The starting design is a 92-residue minibinder modelled against the strands and loops of a YwqK family antitoxin from a Fusobacterium toxin-antitoxin system.

Target sequence: MKKIVVFLSFLIFSWLGEASTGVEYTQLEEKDGTVYYRGEKYTGKVSRGKDRYYYENGKANGTWLWFYPNGNLKTIETWKEGKLQGKYILYLENGNPVMKTSYWKGKDMGEYLLYYPNGMLRVKGRYEYGKPIGVWEYYTETGKLKAKGKEVL

Starting binder sequence: MRKILEEYKNVSLEEAKKISEETGKELAKKGFSERGIGIAMLEEFLFVPLDSDDDLDNVDIETVFVNKETPEVVEILVKKNGDKYDVWVAKE

In silico complex, binder last:
């Protein structure tokens, strides 16, 4: 009874410690698009300078954060099984957005938004698996609709 | 705001397409990706121009290129004037 309890406590403590701290990128080895830590496919957080990554079974997964050298957020990426899947946001160093889109299995999918450096919406459109579809709208730097594209089927 | 990098006035449709395609290739070499309605859709694309005081806001086609690394935005703007075209390459 006592030996079993101590053994389980060791395993739980070790596992939680690794999951909560993650690893530095330089501790990982990449082979054929799969990332390993000490010979095993890695699951957990990764840091590289200010950047923050996540892997599941050696593949990019979850939310990835990229930062400018000054520490401001540059990019939010969402990954699933080694492919972009979910929201993607790119920022200027001043914090204004450049573009917002989303992905499905590595291809643009859904709403696409592009911005001027002043933070105003510039282009609004839609993708279907990497191809622009529907009506695309273009705006002035002051937010006035200036043009619409022909509907793309 | 916009900085004009290149300007071509009173060119044919074929020349406007060539300028746009060649510019797009050079931008791709620099790590830019075309976003939205691409240059290849130039012939099928029909803008409905709205009132504006800015010449670069009064264009018929706007093709946007984004470099995710720098990041930078470059655009190719095309305006139809009768049977001729004006083309601008501009940077934010």
């Amino acid at each position: 009874m006592k030996k079993i309890v101590v053994f389980l406590s060791f395993l739980i403590f070790s596992w939680l410690g690794e999951a909560s701290t993650g690893v530095e990128y330089t501790q990982l080895e990449e082979k054929d698009g799969t990332v390993y830590y000490r010979g095993e496919k890695y699951t957990g957080k990764v840091s590289r300078g200010k950047d923050r990554y996540y892997y599941e079974n050696g593949k990019a997964n979850g939310t990835w954060l990229w930062f400018y050298p000054n520490g401001n957020l540059k990019t939010i990426e969402t990954w699933k099984e080694g492919k972009l899947q979910g929201k993607y946001i790119l920022y200027l160093e001043n914090g204004n957005p450049v573009m917002k889109t989303s992905y499905w299995k590595g291809k643009d999918m859904g709403e696409y938004l592009l911005y001027y450096p002043n933070g105003m919406l510039r282009v609004k459109g839609r993708y279907e698996y990497g191809k622009p579809i529907g009506v695309w709208e273009y705006y002035t730097e002051t937010g006035k609709l200036k043009a619409k594209g022909k509907e793309v089927l | 705001m916009r900085k004009i990098l290149e300007e071509y006035k009173n060119v044919s449709l074929e020349e406007a397409k060539k300028i746009s395609e060649e510019t797009g290739k050079e931008l791709a070499k620099k790590g830019f990706s075309e976003r939205g309605i691409g240059i290849a859709m130039l012939e099928e694309f029909l803008f409905v121009p709205l009132d504006s005081d800015d010449d670069l806001d009064n264009v018929d086609i706007e093709t946007v290129f984004v470099n995710k690394e720098t990041p930078e935005v470059v655009e190719i703007l095309v305006k139809k004037n009768g049977d001729k075209y004006d083309v601008w390459v501009a940077k934010e």

The binder's third strand, carrying Phe45 and Phe47, lies beside the target's last strand. Binder Ile37 rests on target Pro132 and Trp136, binder Arg35 pairs with target Asp108, and several acidic side chains meet target Arg122 and Lys146. All structures here are predicted, and every verdict on binding is computed from them rather than measured.

## Step 1: position 46

Relative to the starting design, glutamate in place of Leu46 is predicted to favor complex formation strongly. Leucine only grazes the target, whereas Glu46 forms a backbone hydrogen bond with target Lys150, and binder Glu44 gains another with target Val152. Since these bonds join main chains, the benefit probably comes from better strand pairing. This variant becomes the best design so far.

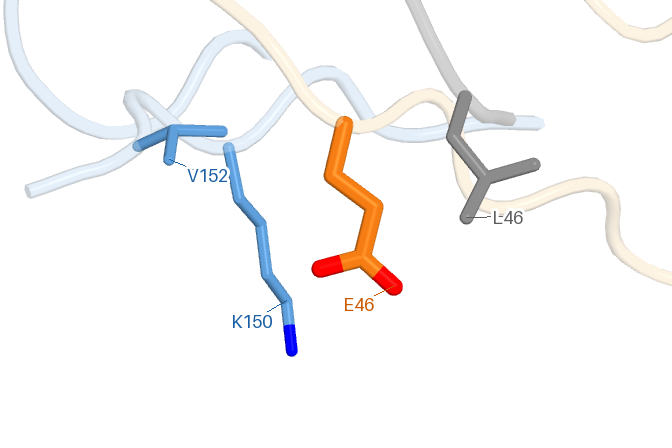
Glutamate (orange) in place of Leu46 (gray), with target Lys150 and Val152 (blue). Each close-up shows one of several predicted models, with close polar atoms joined by dashes; some don't hold up in repeat predictions, and the text doesn't count them.

## Step 2: position 57

Following substitution of leucine for Asp57, the complex shows essentially unchanged predicted binding. A salt bridge to target Lys146 and packing on target Thr140 disappear, suggesting that these loop contacts are dispensable. Asp57 stays.

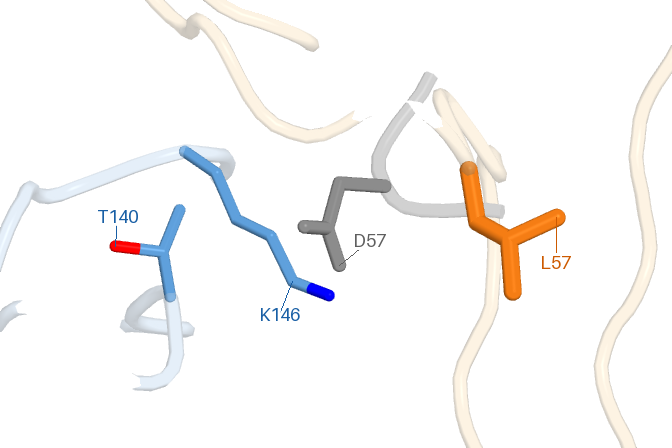
Leucine in place of Asp57, with target Thr140 and Lys146.

## Step 3: positions 48 and 92

The variant with isoleucine in place of Val48 and aspartate in place of Glu92 looks like an improvement in the predictions. Ile48 keeps the backbone bond to target Lys148 and adds packing on target Lys150. The shorter Asp92 still pairs with target Arg122 but no longer crowds the like charge of target Glu141. Either change could help, and both are carried forward.

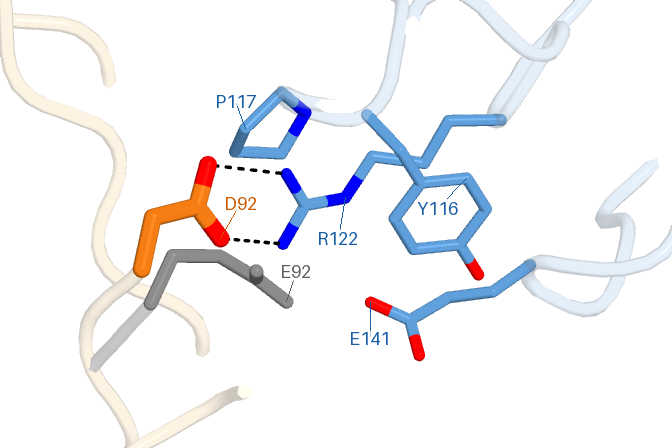
Aspartate in place of Glu92, with target Pro117, Arg122 and Glu141.

## Step 4: positions 45, 51 and 75

Relative to the best design so far, tryptophan in place of Phe45, phenylalanine in place of Asp51 and lysine in place of Glu75 are predicted to disfavor complex formation strongly. Both new rings add packing, but position 75, on the fifth strand, loses its salt bridge to target Arg122. Reversing that charge is a plausible cause, though its effect is not isolated. None is kept.

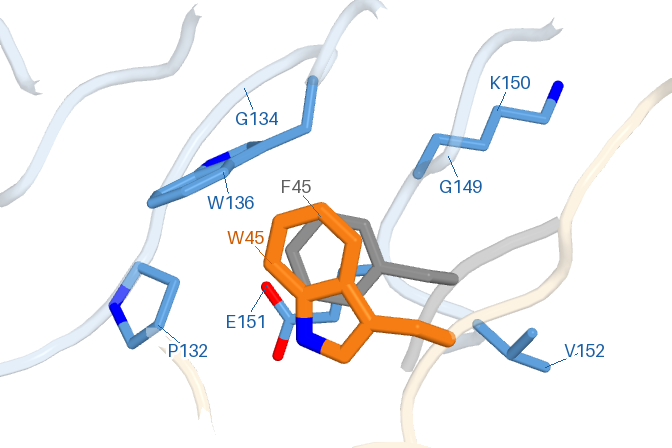
Tryptophan in place of Phe45, with target Pro132, Trp136 and Gly149 to Val152.

## Step 5: position 6

With lysine in place of Glu6, computed binding is about the same. Neither residue makes lasting contact with the target from this first-strand position, which may explain why either charge is tolerated. The substitution is set aside.

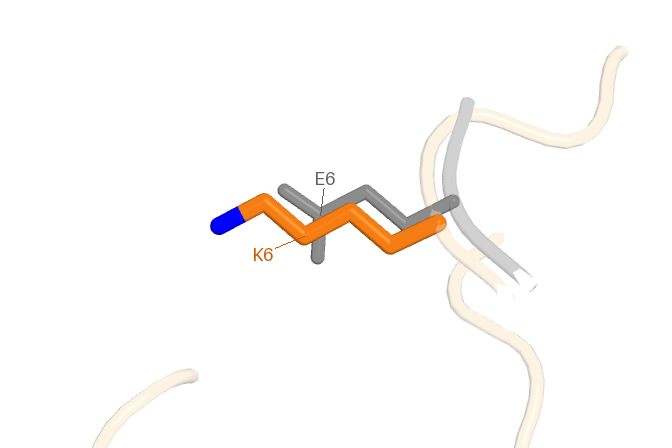
Lysine in place of Glu6, with no target residue near enough to draw.

## Step 6: position 56

The variant with valine in place of Leu56 looks no better or worse in the model. This loop leucine merely brushes target Lys146, so little seems to be lost when the shorter valine falls out of reach. Leu56 stays.

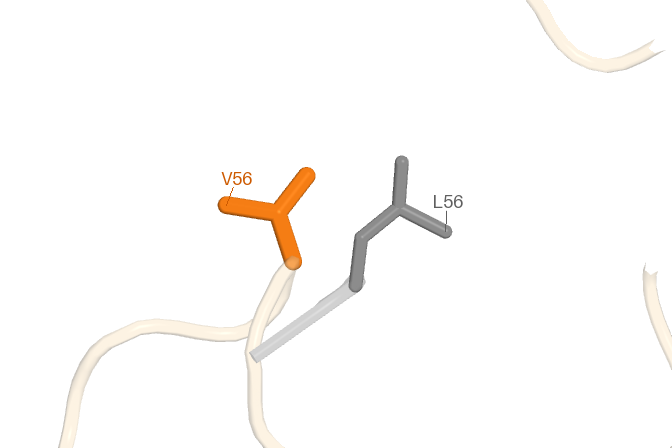
Valine in place of Leu56, with no target residue within drawing range.

## Step 7: positions 37, 48 and 50

Against the best design so far, valine in place of Ile37, leucine in place of Ile48 and glutamine in place of Leu50 are expected to disfavor complex formation. Val37 no longer reaches target Gly149, and Gln50 lacks leucine's broad packing along target Leu145 to Lys148. The binder shifts: its residue 48 now pairs with target Lys146 instead of Lys148, and its Glu44 with target Lys150 instead of Val152. This slip in strand register may explain the loss, and all three substitutions are dropped.

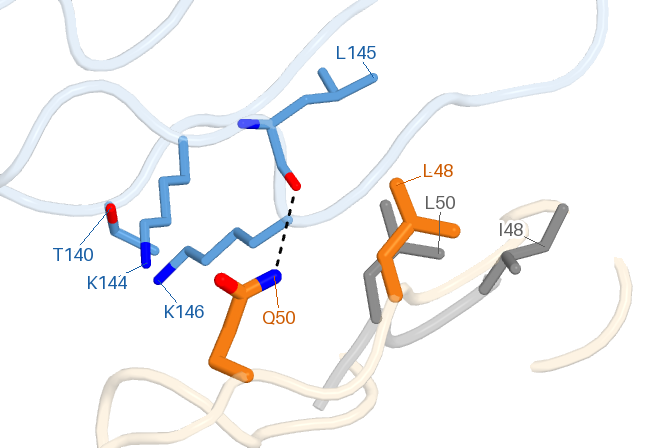
Glutamine in place of Leu50 and leucine in place of Ile48, the old binder overlaid on the new pose, with target Thr140 and Lys144 to Lys146.

## Step 8: positions 46, 49 and 62

With glutamine in place of Glu46, methionine in place of Pro49 and tryptophan in place of Glu62, the complex shows impaired predicted binding. Gln46 preserves the backbone bond, and position 49 remains marginal. Trp62, on the fourth strand, packs against target Tyr138, Lys146 and Ala147 but cannot form glutamate's salt bridge to that lysine, a possible source of the loss. None is retained.

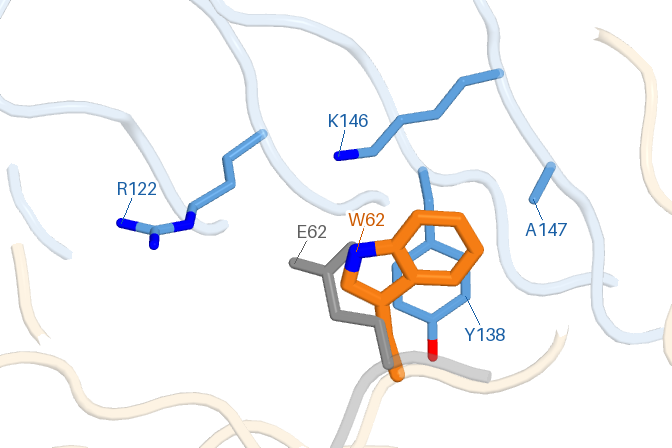
Tryptophan in place of Glu62, with target Arg122, Tyr138, Lys146 and Ala147.

## Step 9: positions 36 and 45

The variant with lysine in place of Gly36 and leucine in place of Phe45 looks like a large setback in the predictions. Glycine's backbone hydrogen bond to target Tyr127 is lost, leucine gives up the ring's seat on target Pro132 and Ile133, and the binder moves. The loop may need glycine's flexibility, the strand may need an aromatic anchor, or both. Neither substitution is kept.

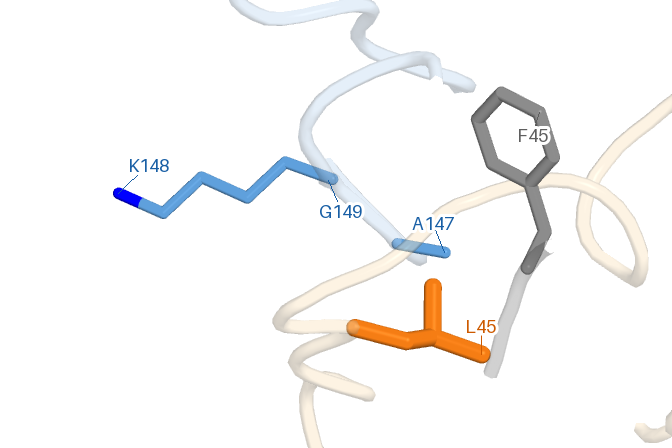
Leucine in place of Phe45, the old binder overlaid on the new pose, with target Ala147, Lys148 and Gly149.

## Step 10: positions 35, 45 and 46

Relative to the best design so far, lysine in place of Arg35, tyrosine in place of Phe45 and aspartate in place of Glu46 are predicted to disfavor complex formation. Lys35 still pairs with target Asp108, Tyr45 adds hydrogen bonds to the backbone of target Pro132 and Ile133, and Asp46 maintains the strand pairing. These contacts do not explain the decline. The set is discarded.

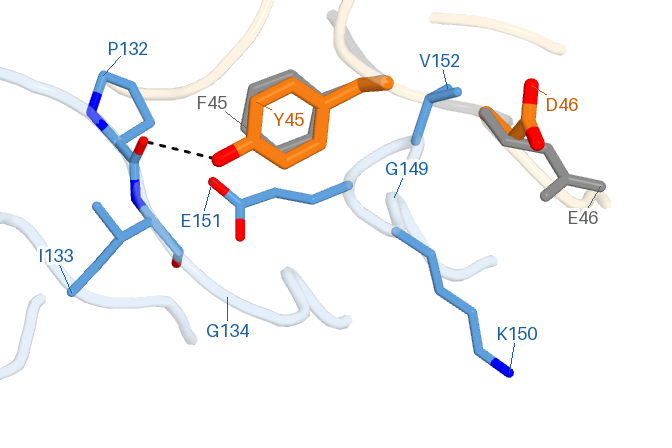
Tyrosine in place of Phe45 and aspartate in place of Glu46, with target Pro132, Ile133, Lys150 and Val152.

## Step 11: positions 41 and 64

With valine in place of Met41 and lysine in place of Val64, modelled binding is severely impaired. Beforehand, Met41 rests on target Pro132 and Val64 on target Leu114. The variant cannot be placed reliably, so its contacts are unknown. A charge beside that leucine could be costly, as could shortening the methionine. Both original residues stay.

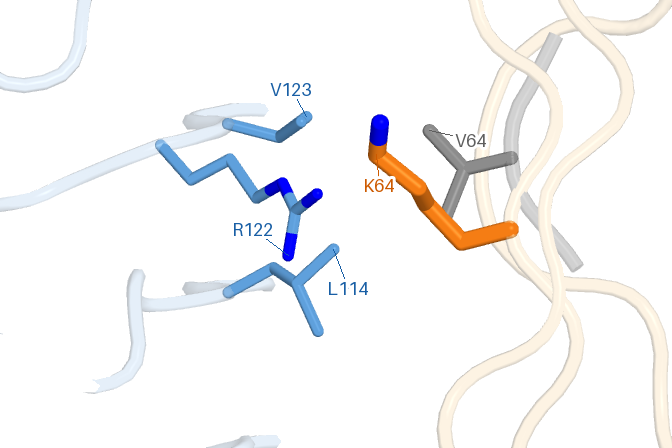
Lysine in place of Val64, with target Leu114, Arg122 and Val123.

## Step 12: position 55

The variant with glutamate in place of Asp55 looks neutral in the predictions. The charge is conserved and neither loop residue steadily engages the target, consistent with the lack of effect. Asp55 remains.

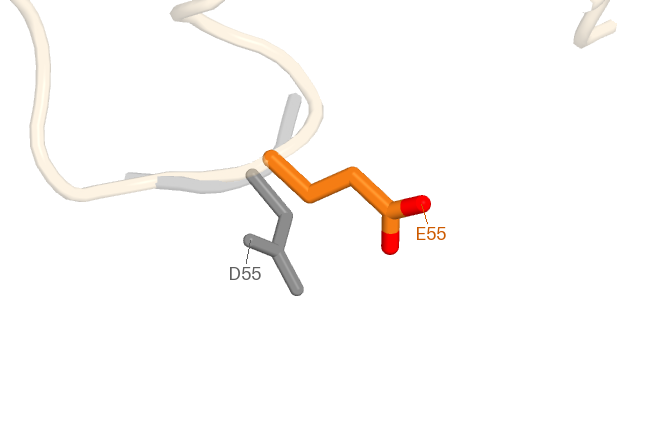
Glutamate in place of Asp55, with no target residue close enough to show.

## Step 13: positions 6, 64 and 92

Compared with the best design so far, lysine in place of Glu6, asparagine in place of Val64 and glutamate in place of Asp92 are predicted to favor complex formation. Lys6 makes no lasting contact and is neutral alone in step 5. The uncharged Asn64 keeps the packing on target Leu114, now joined by binder Val73. Glu92 adds packing to its salt bridge with target Arg122, despite again approaching target Glu141, and binder Glu62 regains a bridge to that arginine. The gain plausibly arises around this patch, though no single substitution can be credited. All three are carried forward.

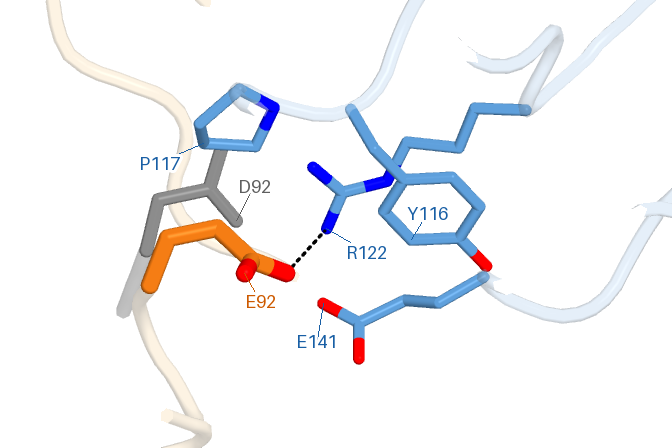
Glutamate in place of Asp92, with target Pro117, Arg122 and Glu141.

## Step 14: positions 35 and 37

With serine in place of Arg35 and valine in place of Ile37, the complex shows greatly impaired predicted binding. Serine hydrogen-bonds to target Tyr112 but forfeits the salt bridge to target Asp108, while Val37 loses touch with target Gly149. As in step 7, which shares Val37, binder Glu44 changes backbone partner and binder Phe45 leaves target Pro132. Isoleucine's extra carbon may therefore help hold the strand in place. Neither substitution is kept.

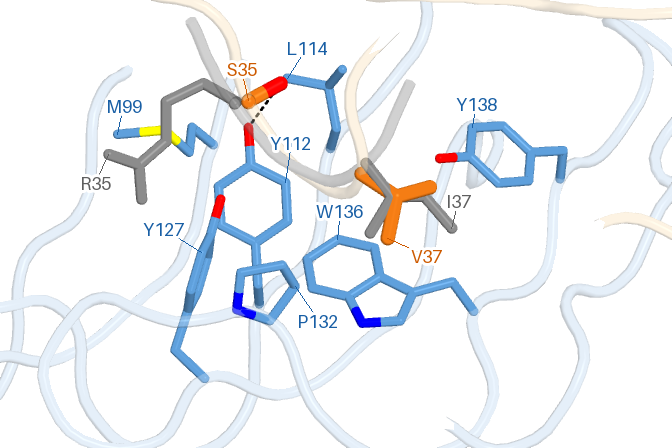
Serine in place of Arg35 and valine in place of Ile37, with target Tyr112, Pro132 and Trp136.

## Step 15: positions 20 and 35

The variant with alanine in place of Ser20 and lysine in place of Arg35 looks much worse in the model. Helical position 20 has no lasting target contact either way. Lys35 retains the bridge to target Asp108 and adds a hydrogen bond to target Tyr103, so the contacts leave the loss unexplained. Arginine's flat, broadly bonding guanidinium group may suit this site better, but an indirect effect of Ala20 cannot be excluded. Both substitutions are dropped.

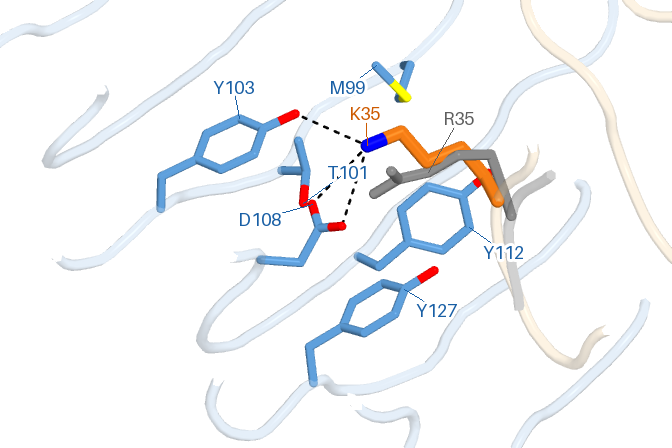
Lysine in place of Arg35, with target Met99, Tyr103, Asp108 and Tyr112.

## The resulting design and the target's preferences

The best design overall comes from step 13: MRKILKEYKNVSLEEAKKISEETGKELAKKGFSERGIGIAMLEEFEFIPLDSDDDLDNVDIETNFVNKETPEVVEILVKKNGDKYDVWVAKE

It differs from the start by Lys6, Glu46, Ile48 and Asn64, and is predicted to bind far better, with a confidently modelled interface.

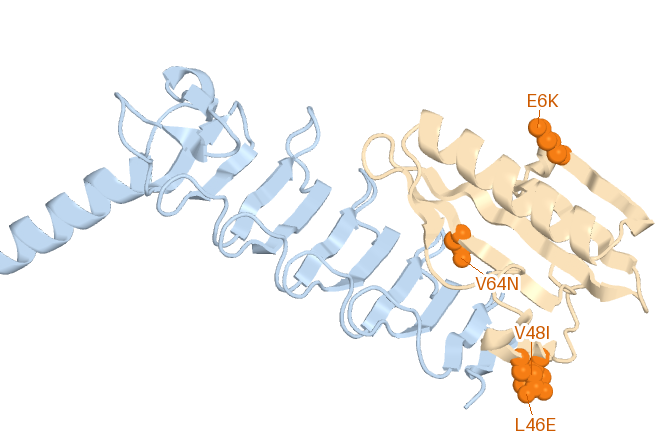
The final complex, with the target pale blue, the binder pale orange and side chains that differ from the start as orange spheres.

The predictions favor a binder that pairs its backbone with target Lys146 to Val152, through binder positions 44, 46, 48 and 50. Glutamate in place of Leu46 is the one gain traced to a single substitution. Around this pairing, the favored binder has hydrophobic Ile37, Ile48 and Leu50, aromatic Phe45 against target Pro132, and glycine at 36.

They also favor arginine at binder position 35, facing target Asp108, acids at 62, 75 and 92 around target Arg122, and a compact, uncharged residue at 64 against target Leu114. Binder positions 6, 55, 56 and 57 tolerate the single substitutions tried.

What to avoid is inferred from combined substitutions: replacing binder Arg35 or Phe45, even conservatively, shortening Ile37, removing the acid at 62, or placing lysine at 36, 64 or 75. Extra contacts alone do not ensure better predicted binding, and preserving strand register and charge pairing appears to matter more.